# Covering a Helical Face of an HPr Protein

## The surface to be covered

The target was an HPr family phosphocarrier protein from Nocardioides, or possibly one domain of it. HPr proteins relay phosphate during sugar uptake in bacteria. The binder was a small helical protein of 66 residues.

Target sequence: MTPKRSALGEPEPEPDEPGPSDQGGSASPTHASVTLTLINPTGLHARPAAQLATALGQLDAEVVVAANGRTADGASSLELLTLGTEQGSEITVSASGPDAQRAVDTARTLVEDGFGELEQDQPAT

Starting binder sequence: MSKGYNKEEVKKILKEVGFTDEQTENGFDRYVKRRGQEEIEEDELEEILENASPEVLEYYLKNKNS

Structure prediction before any mutation:
Amino acid sequence: MTPKRSALGEPEPEPDEPGPSDQGGSASPTHASVTLTLINPTGLHARPAAQLATALGQLDAEVVVAANGRTADGASSLELLTLGTEQGSEITVSASGPDAQRAVDTARTLVEDGFGELEQDQPAT
Amino acid sequence: MSKGYNKEEVKKILKEVGFTDEQTENGFDRYVKRRGQEEIEEDELEEILENASPEVLEYYLKNKNS
Repeated sequence: MTPKRSALGEPEPEPDEPGPSDQGGSASPTHASVTLTLINPTGLHARPAAQLATALGQLDAEVVVAANGRTADGASSLELLTLGTEQGSEITVSASGPDAQRAVDTARTLVEDGFGELEQDQPAT
Repeated sequence: MSKGYNKEEVKKILKEVGFTDEQTENGFDRYVKRRGQEEIEEDELEEILENASPEVLEYYLKNKNS
């Protein structure tokens, strides 16, 4: 009687297990999030807060900005001012809706440009 | 009863820190709606100004204590 080798039979590798890893297949993200570090000298000072809120308010997404243990409506310049951020502060931008990824991309671009404050020139009137 | 600031008053003050009327109106409307208010309270406005422009806040505070 030949001993069976079923324990060592070719392990069925076919996990028709679909790589259901959530990587890919999403055509239209409904949620996006990013953590950014403020590099401009004033952080979310008056002009940066107004720029961010204006840009985010034009998008079809609900955006929350978190910093210093607080949260703010990303489309409300006044709430953004309450976060009390400064240069070097981290903010987390979370967006939901059809434009969620665009909202995150917009915030990243503004932060990386330092809201136009990285040079000594003031934005011209 | 504490002093409340209406949208027009807030627009006038925030213009000193570089806000356009449109930016202030949008921020104001969302702020008061979220808080269930019609005006921004004085202490809330002072916090906003402190973060927006400490120099404008200092000037505002000195002028209100004449």

The binder covered two helical stretches of the target and the turns beside them. One ran from Ala46 to Thr54 and offered mostly small side chains. The other, from Ser77 to Leu83, offered the greasy Leu78 and Leu81 and the acidic Glu79. Between them lay Ala75 and Ser76 in a loop, with Arg70 and Asp73 on neighbouring strands. Helix 2 of the binder supplied arginines and aromatic rings, helix 3 a tighter-fitting surface, and helix 1 and the loop after it a few greasy contacts.

Everything reported here, structures and effects alike, was computed by a structure prediction model, not measured, and real binding may differ. Each round altered the best design so far, called the reference.

## Helices 2 and 3 against the target's helices

The first round made the change R34L in the middle of helix 2. If R34L was applied to the binder, binding was predicted to go down. In the reference, Arg34 packed on the target's Glu79 and formed a salt bridge with it. The leucine variant had no reliably predicted placement on the target. Leucine carries no charge, so the loss of that salt bridge probably contributed. The reference stayed as it was.

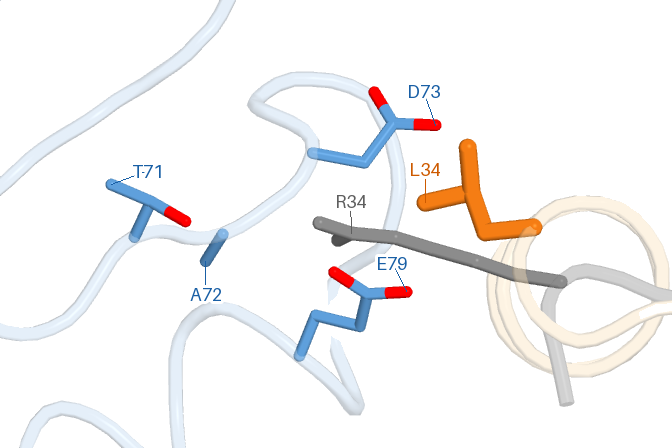
The change R34L, with the old side chain in gray, the new one in orange and the target's Thr71, Ala72, Asp73 and Glu79 in blue. These views use one predicted model apiece and draw its polar contacts as dashes; some don't hold up in repeat predictions, and the text doesn't count them.

The next change, A52K, fell on helix 3. Predicted binding strength for the A52K variant seemed far lower than for the reference, which was kept. Ala52 had packed on the target's Ala46 and Leu81, while its backbone hydrogen-bonded to the target's His45. With lysine, the model gave no dependable pose. A long, charged side chain was probably hard to fit where a small one had sat close.

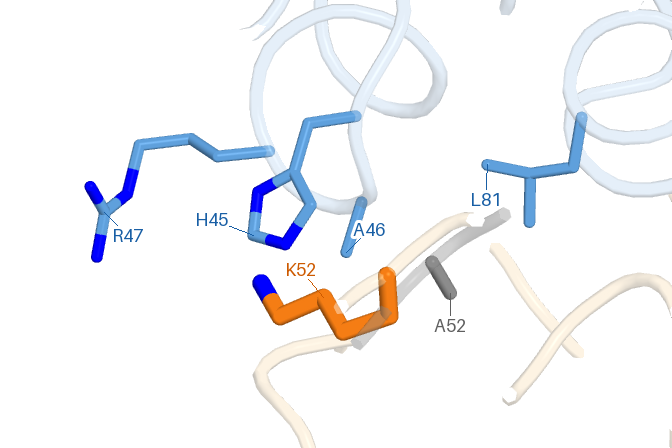
The change A52K, with the variant laid onto the reference's pose, near the target's His45, Ala46, Arg47 and Leu81.

Back on helix 2, the next round made the change F28I. The binder bearing F28I was predicted to stick to the target far worse than the reference, so it was set aside. Phe28 had made only light contact with the target's Leu78, and the isoleucine variant could not be placed with confidence. Isoleucine is greasy but lacks the aromatic ring. So slight a contact does not by itself explain so large a loss.

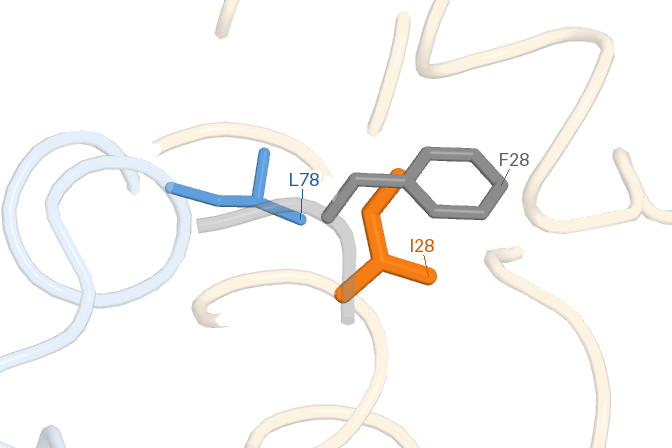
The change F28I beside the target's Leu78.

## From helix 1 to the strand edge

Three changes came together in the next round: V17L+Q23K+E47D. Against the target, this variant was predicted to perform far worse than the reference, which carried on unchanged. Val17 had packed on the target's Ala46, Gln23 on its Ala50, and Glu47 had formed a salt bridge with its Arg70. None of the replacements had a trustworthy placement. Aspartate keeps the charge of glutamate but is shorter, so it may have reached Arg70 less well; the share of each change is unknown.

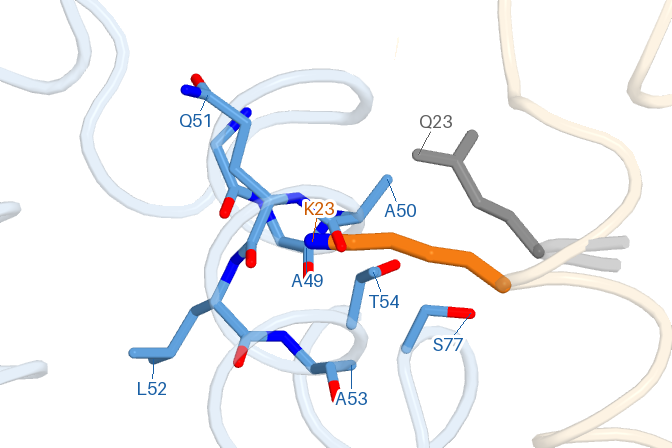
The change Q23K, with the variant laid onto the reference's pose, near the target's residues Pro48 to Thr54 and Ser77.

The following round combined Q23E+Y31F+Y60W. Set against the reference, this variant was predicted to be a stronger binder of the target, and it became the new reference. Glu23 only brushed the target's Ala50 and Ser77, where Gln23 had packed on Ala50. Phe31 kept Tyr31's packing on the target's Leu78 and Glu79, and residue 60 had no steady contact before or after. Elsewhere, the binder's Arg35 gained a salt bridge with the target's Glu79. That added pairing of opposite charges may have helped, but the gain cannot be assigned to any one change.

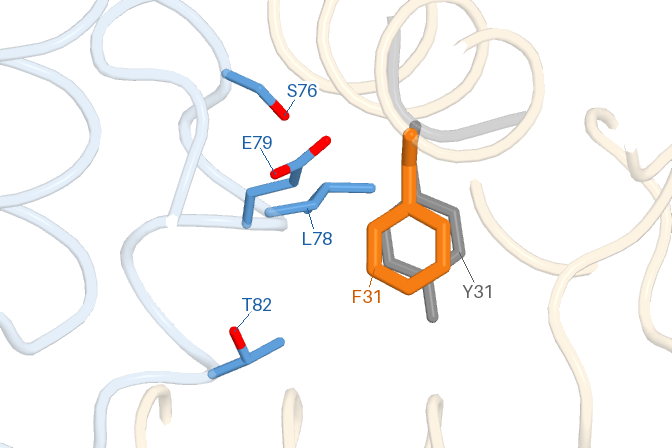
The change Y31F near the target's Ser76, Leu78, Glu79 and Thr82.

Next came F19H+R30Q+E47P, touching the loop, helix 2 and helix 3. It seemed that this variant would bind the target far less strongly than the reference, by the model's estimate, and the reference was retained. The binder also settled in a different pose. Phe19 had packed on the target's Ala46 and Ser77; His19 had no steady contact. Arg30 had bridged to the target's Asp73 and packed on Ala75 and Ser76, whereas Gln30 packed on Thr82. Pro47 lost the salt bridge to Arg70 and lay against Ala46 and Arg47. Neither glutamine nor proline carries a charge to replace the lost salt bridges, a likely part of the trouble.

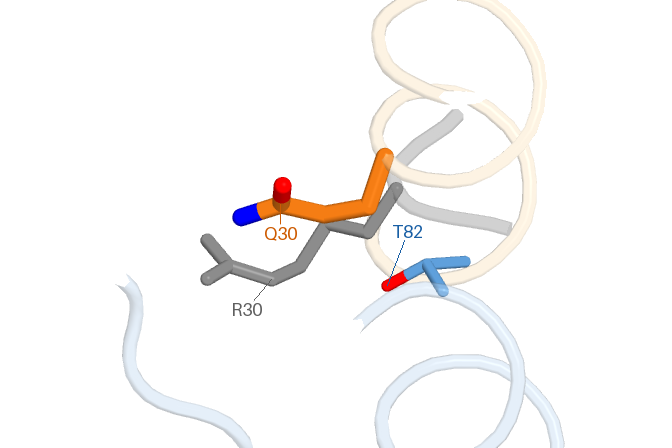
The change R30Q, with the old binder laid onto the new pose, near the target's Thr82.

## The ridge of Leu78 and Leu81

The next pair was N26L+A52I. If N26L+A52I was applied to the binder, binding was predicted to go down, and the reference did not change. Asn26's side chain had hydrogen-bonded to the backbone of the target's Ala75; Leu26 merely grazed Thr54 and Ala75. Ile52 packed on the target's Ala46 and Leu81, so it did not lack contact. However, the binder's Leu14 lost its packing on Leu78, and Phe19 its packing on Ser77. The bulkier isoleucine may have disturbed the fit, though the two changes were not separated.

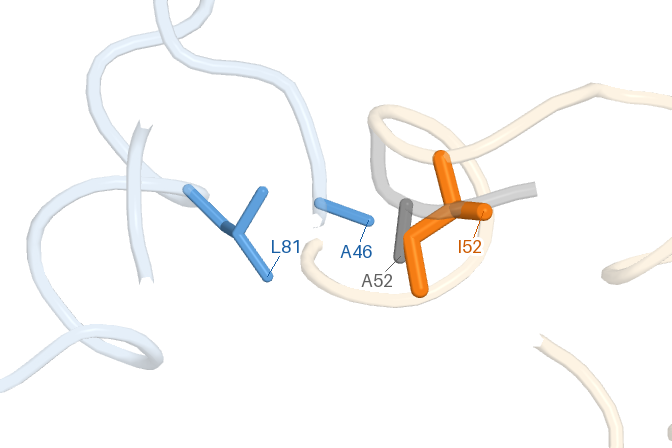
The change A52I beside the target's Ala46 and Leu81.

Helices 2 and 3 were then altered together by F31K+I48Y+N51F. Predicted binding strength for this variant seemed far lower than for the reference, which remained in place. Phe31 had packed on the target's Leu78 and Glu79, and Ile48 on Leu78 and Leu81. Asn51 had packed on Leu81 and used its side chain to hydrogen-bond to that residue's backbone. No firm pose emerged for the variant. Phenylalanine cannot make the hydrogen bond that asparagine made, which may be one cause among several.

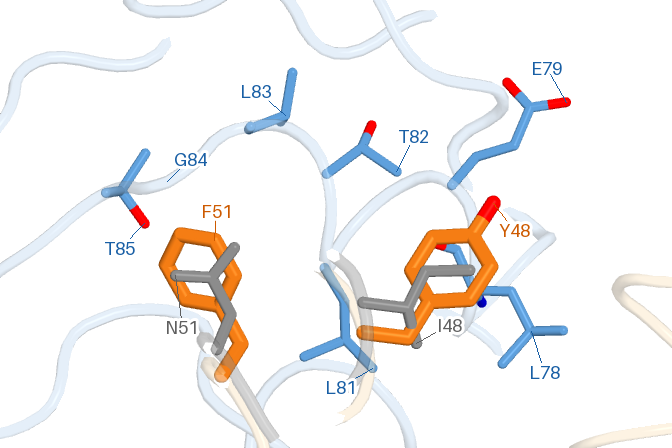
The changes N51F and I48Y, with the variant laid onto the reference's pose, near the target's residues Leu78, Glu79 and Leu81 to Thr85.

Another trio followed, V17R+F28L+F31M. The binder bearing these changes was predicted to stick to the target far worse than the reference, and it was not carried forward. Val17 had packed on the target's Ala46, Phe28 had lightly touched Leu78, and Phe31 had packed on Leu78 and Glu79. The model placed none of the new side chains confidently. Two aromatic rings were lost and a charge was added beside an alanine; either could have hurt.

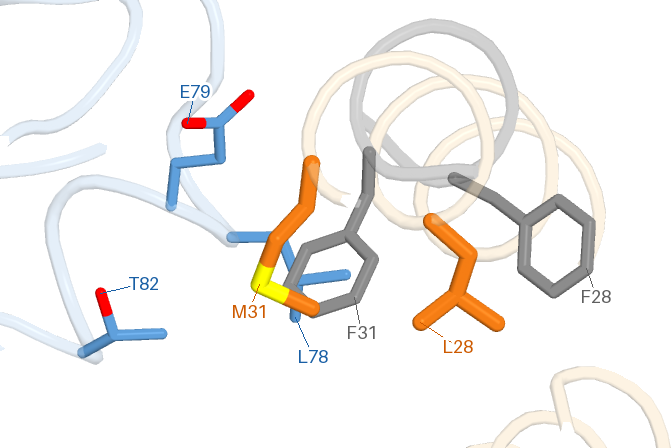
The changes F31M and F28L near the target's Leu78, Glu79 and Thr82.

The single change R30E came next. Against the target, the R30E variant was predicted to perform far worse than the reference, which was kept. Arg30 had formed a salt bridge with the target's Asp73 and packed on Ala75 and Ser76; Glu30 had no dependable placement. The change reversed the charge, so attraction to Asp73 probably became repulsion.

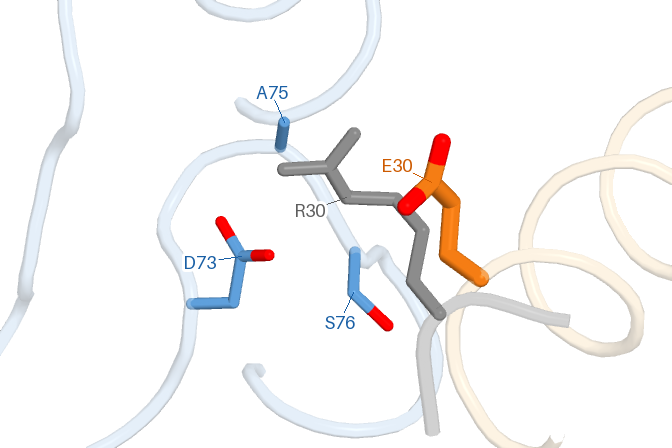
The change R30E near the target's Asp73, Ala75 and Ser76.

## Helix 1 and the outlying positions

On helix 1, the next round made the change L14M. Set against the reference, the L14M variant was predicted to be a stronger binder of the target, and it took over as the reference. Met14 packed on the target's Leu78, just as Leu14 had. Elsewhere, the side chain of the binder's Arg34 gained a hydrogen bond to the backbone of the target's Thr71, while Asn26 lost its bond to Ala75. Methionine is greasy and flexible, which suits this spot, but the contacts do not clearly explain the gain.

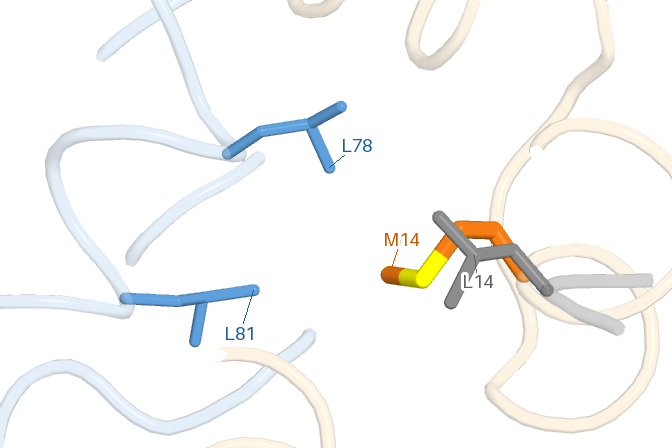
The change L14M near the target's Leu78 and Leu81.

The next three changes, M1G+Q37L+S53D, all lay in loops. It seemed that this variant would bind the target more strongly than the reference, as modelled, and it became the new reference. Residues 1 and 37 had no steady contact before or after, and residue 53 only skimmed the target's His45 in both designs. The binder's Arg30 even lost some packing on Asp73. The contacts therefore do not explain the improvement.

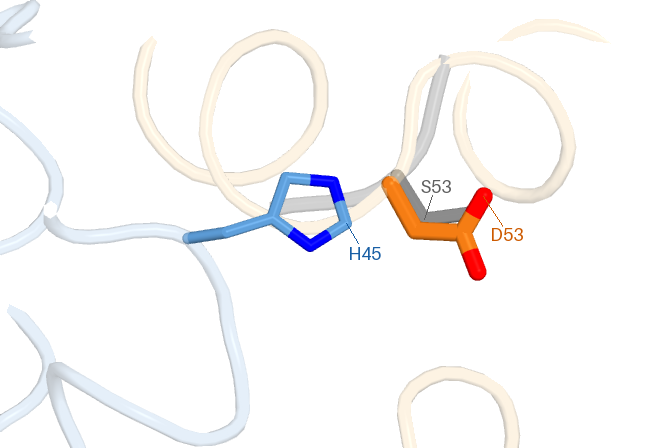
The change S53D beside the target's His45.

Helix 2 was then changed by N26Q+R34Y. If N26Q+R34Y was applied to the binder, binding was predicted to go down, and the reference stood. Gln26 gained a side-chain hydrogen bond to the backbone of the target's Ala75, where Asn26 had no steady contact. Arg34 had packed on the target's Ala72 and Glu79, bridged to Glu79 and hydrogen-bonded to Thr71; Tyr34 only grazed Thr71 and Glu79. Tyrosine lacks arginine's positive charge, so the lost salt bridge probably outweighed the new hydrogen bond.

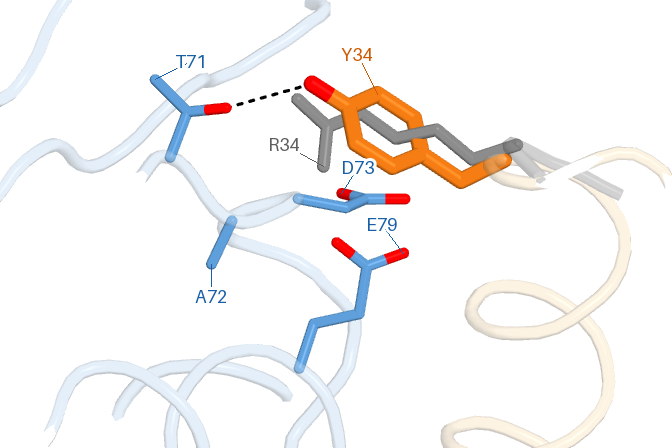
The change R34Y near the target's Thr71, Ala72, Asp73 and Glu79.

## The loop and the tight corner at Ala46

The pair E16K+F19M altered the end of helix 1 and the loop beyond it. Predicted binding strength for this variant seemed higher than for the reference, and the variant replaced it. Residue 16 had no steady contact in either design. Phe19 had packed on the target's Ala46, Ala50 and Ser77, while Met19 made lighter contact with Ala46, Ser77, Leu78 and Leu81. Meanwhile, the binder's Glu23 packed on Ala50, and its backbone hydrogen-bonded to Ser77. The slimmer methionine may have eased that approach, but the two changes were not tested apart.

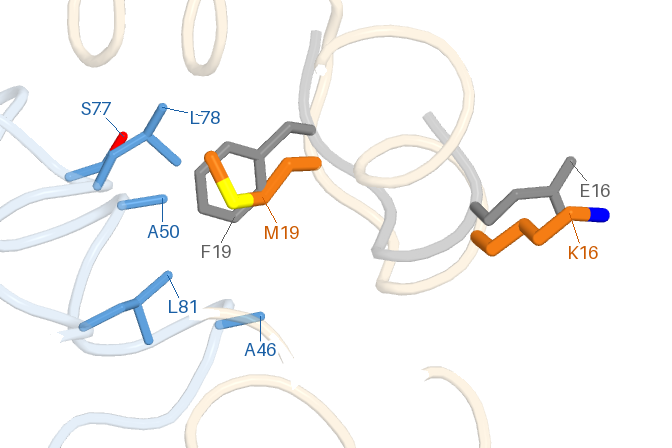
The changes F19M and E16K near the target's Ala46, Ala50, Ser77, Leu78 and Leu81.

Helix 1 was altered again by V17A. The binder bearing V17A was predicted to stick to the target better than the reference, and it became the reference in turn. Val17 had packed on the target's Ala46, which Ala17 only touched lightly. The gain thus came with less contact, not more. A smaller side chain may simply have fitted more easily here, though the contacts do not show why.

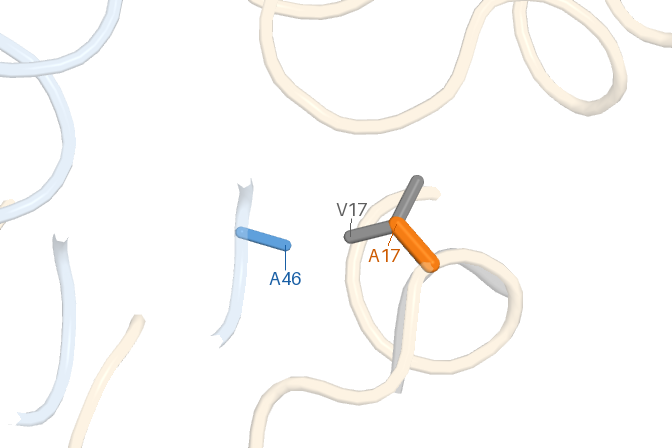
The change V17A beside the target's Ala46.

The next round joined F28M+A52Y. Against the target, this variant was predicted to perform far worse than the reference, which was left unchanged. Phe28 had packed on the target's Leu78. Ala52 had packed on Ala46 and Leu81 and shared a backbone-to-backbone hydrogen bond with Ala46. The variant had no convincing pose. Tyrosine is much larger than alanine and may not have fitted at position 52, but the loss of Phe28's ring could also have mattered.

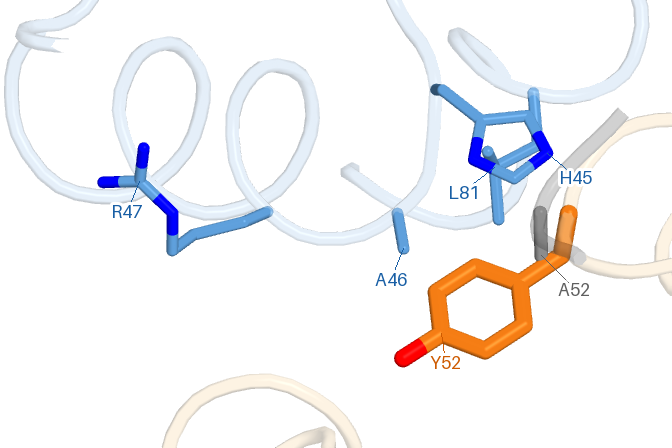
The change A52Y near the target's His45, Ala46, Arg47 and Leu81.

## What this target wants from a binder

The best design overall was the one carrying V17A on top of the earlier accepted changes. It was predicted to bind far more strongly than the starting design, with a confidently modelled interface.

Final binder sequence: GSKGYNKEEVKKIMKKAGMTDEETENGFDRFVKRRGLEEIEEDELEEILENADPEVLEYWLKNKNS

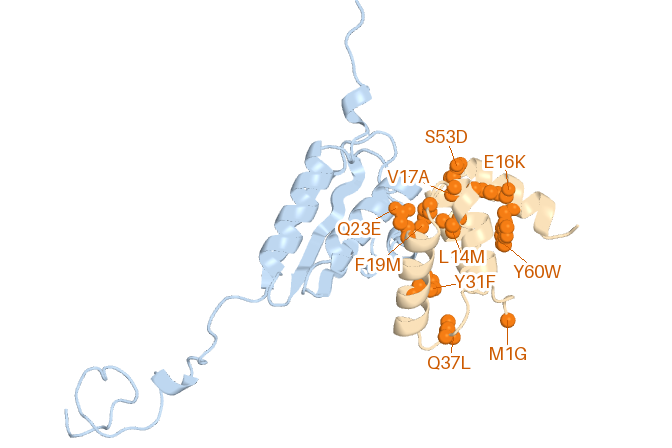
The whole final complex, with the target in pale blue, the binder in pale orange and the side chains that differ from the start as orange spheres.

The predictions favor positive charge on helix 2 facing the target's acidic residues. Arg30 pairs with Asp73, and Arg34 and Arg35 with Glu79. Reversing the charge at 30 or removing it at 34 was harmful in single changes, and the combined rounds agreed.

Beside these arginines, the target's Leu78 favors greasy partners. Phe28 is best left alone: isoleucine failed there by itself, and leucine and methionine failed in company. Phe31 and Ile48 also pack here, and replacing them coincided with losses, though never in isolation. Methionine at 14 was favored on its own.

Helix 3 needs a close fit. Position 52 calls for a small side chain: lysine failed alone, and isoleucine and tyrosine appeared only in losing combinations. Asn51, bonded to the backbone of Leu81, and Glu47, paired with Arg70, seem worth keeping, on less certain evidence.

Near Ala46, less bulk looks better. Alanine at 17 was favored by itself, while leucine and arginine there belonged to failed groups. Methionine at 19 came with a gain it shared with another change. The chief things to avoid are lost or reversed charge facing Asp73 and Glu79, and large side chains at position 52.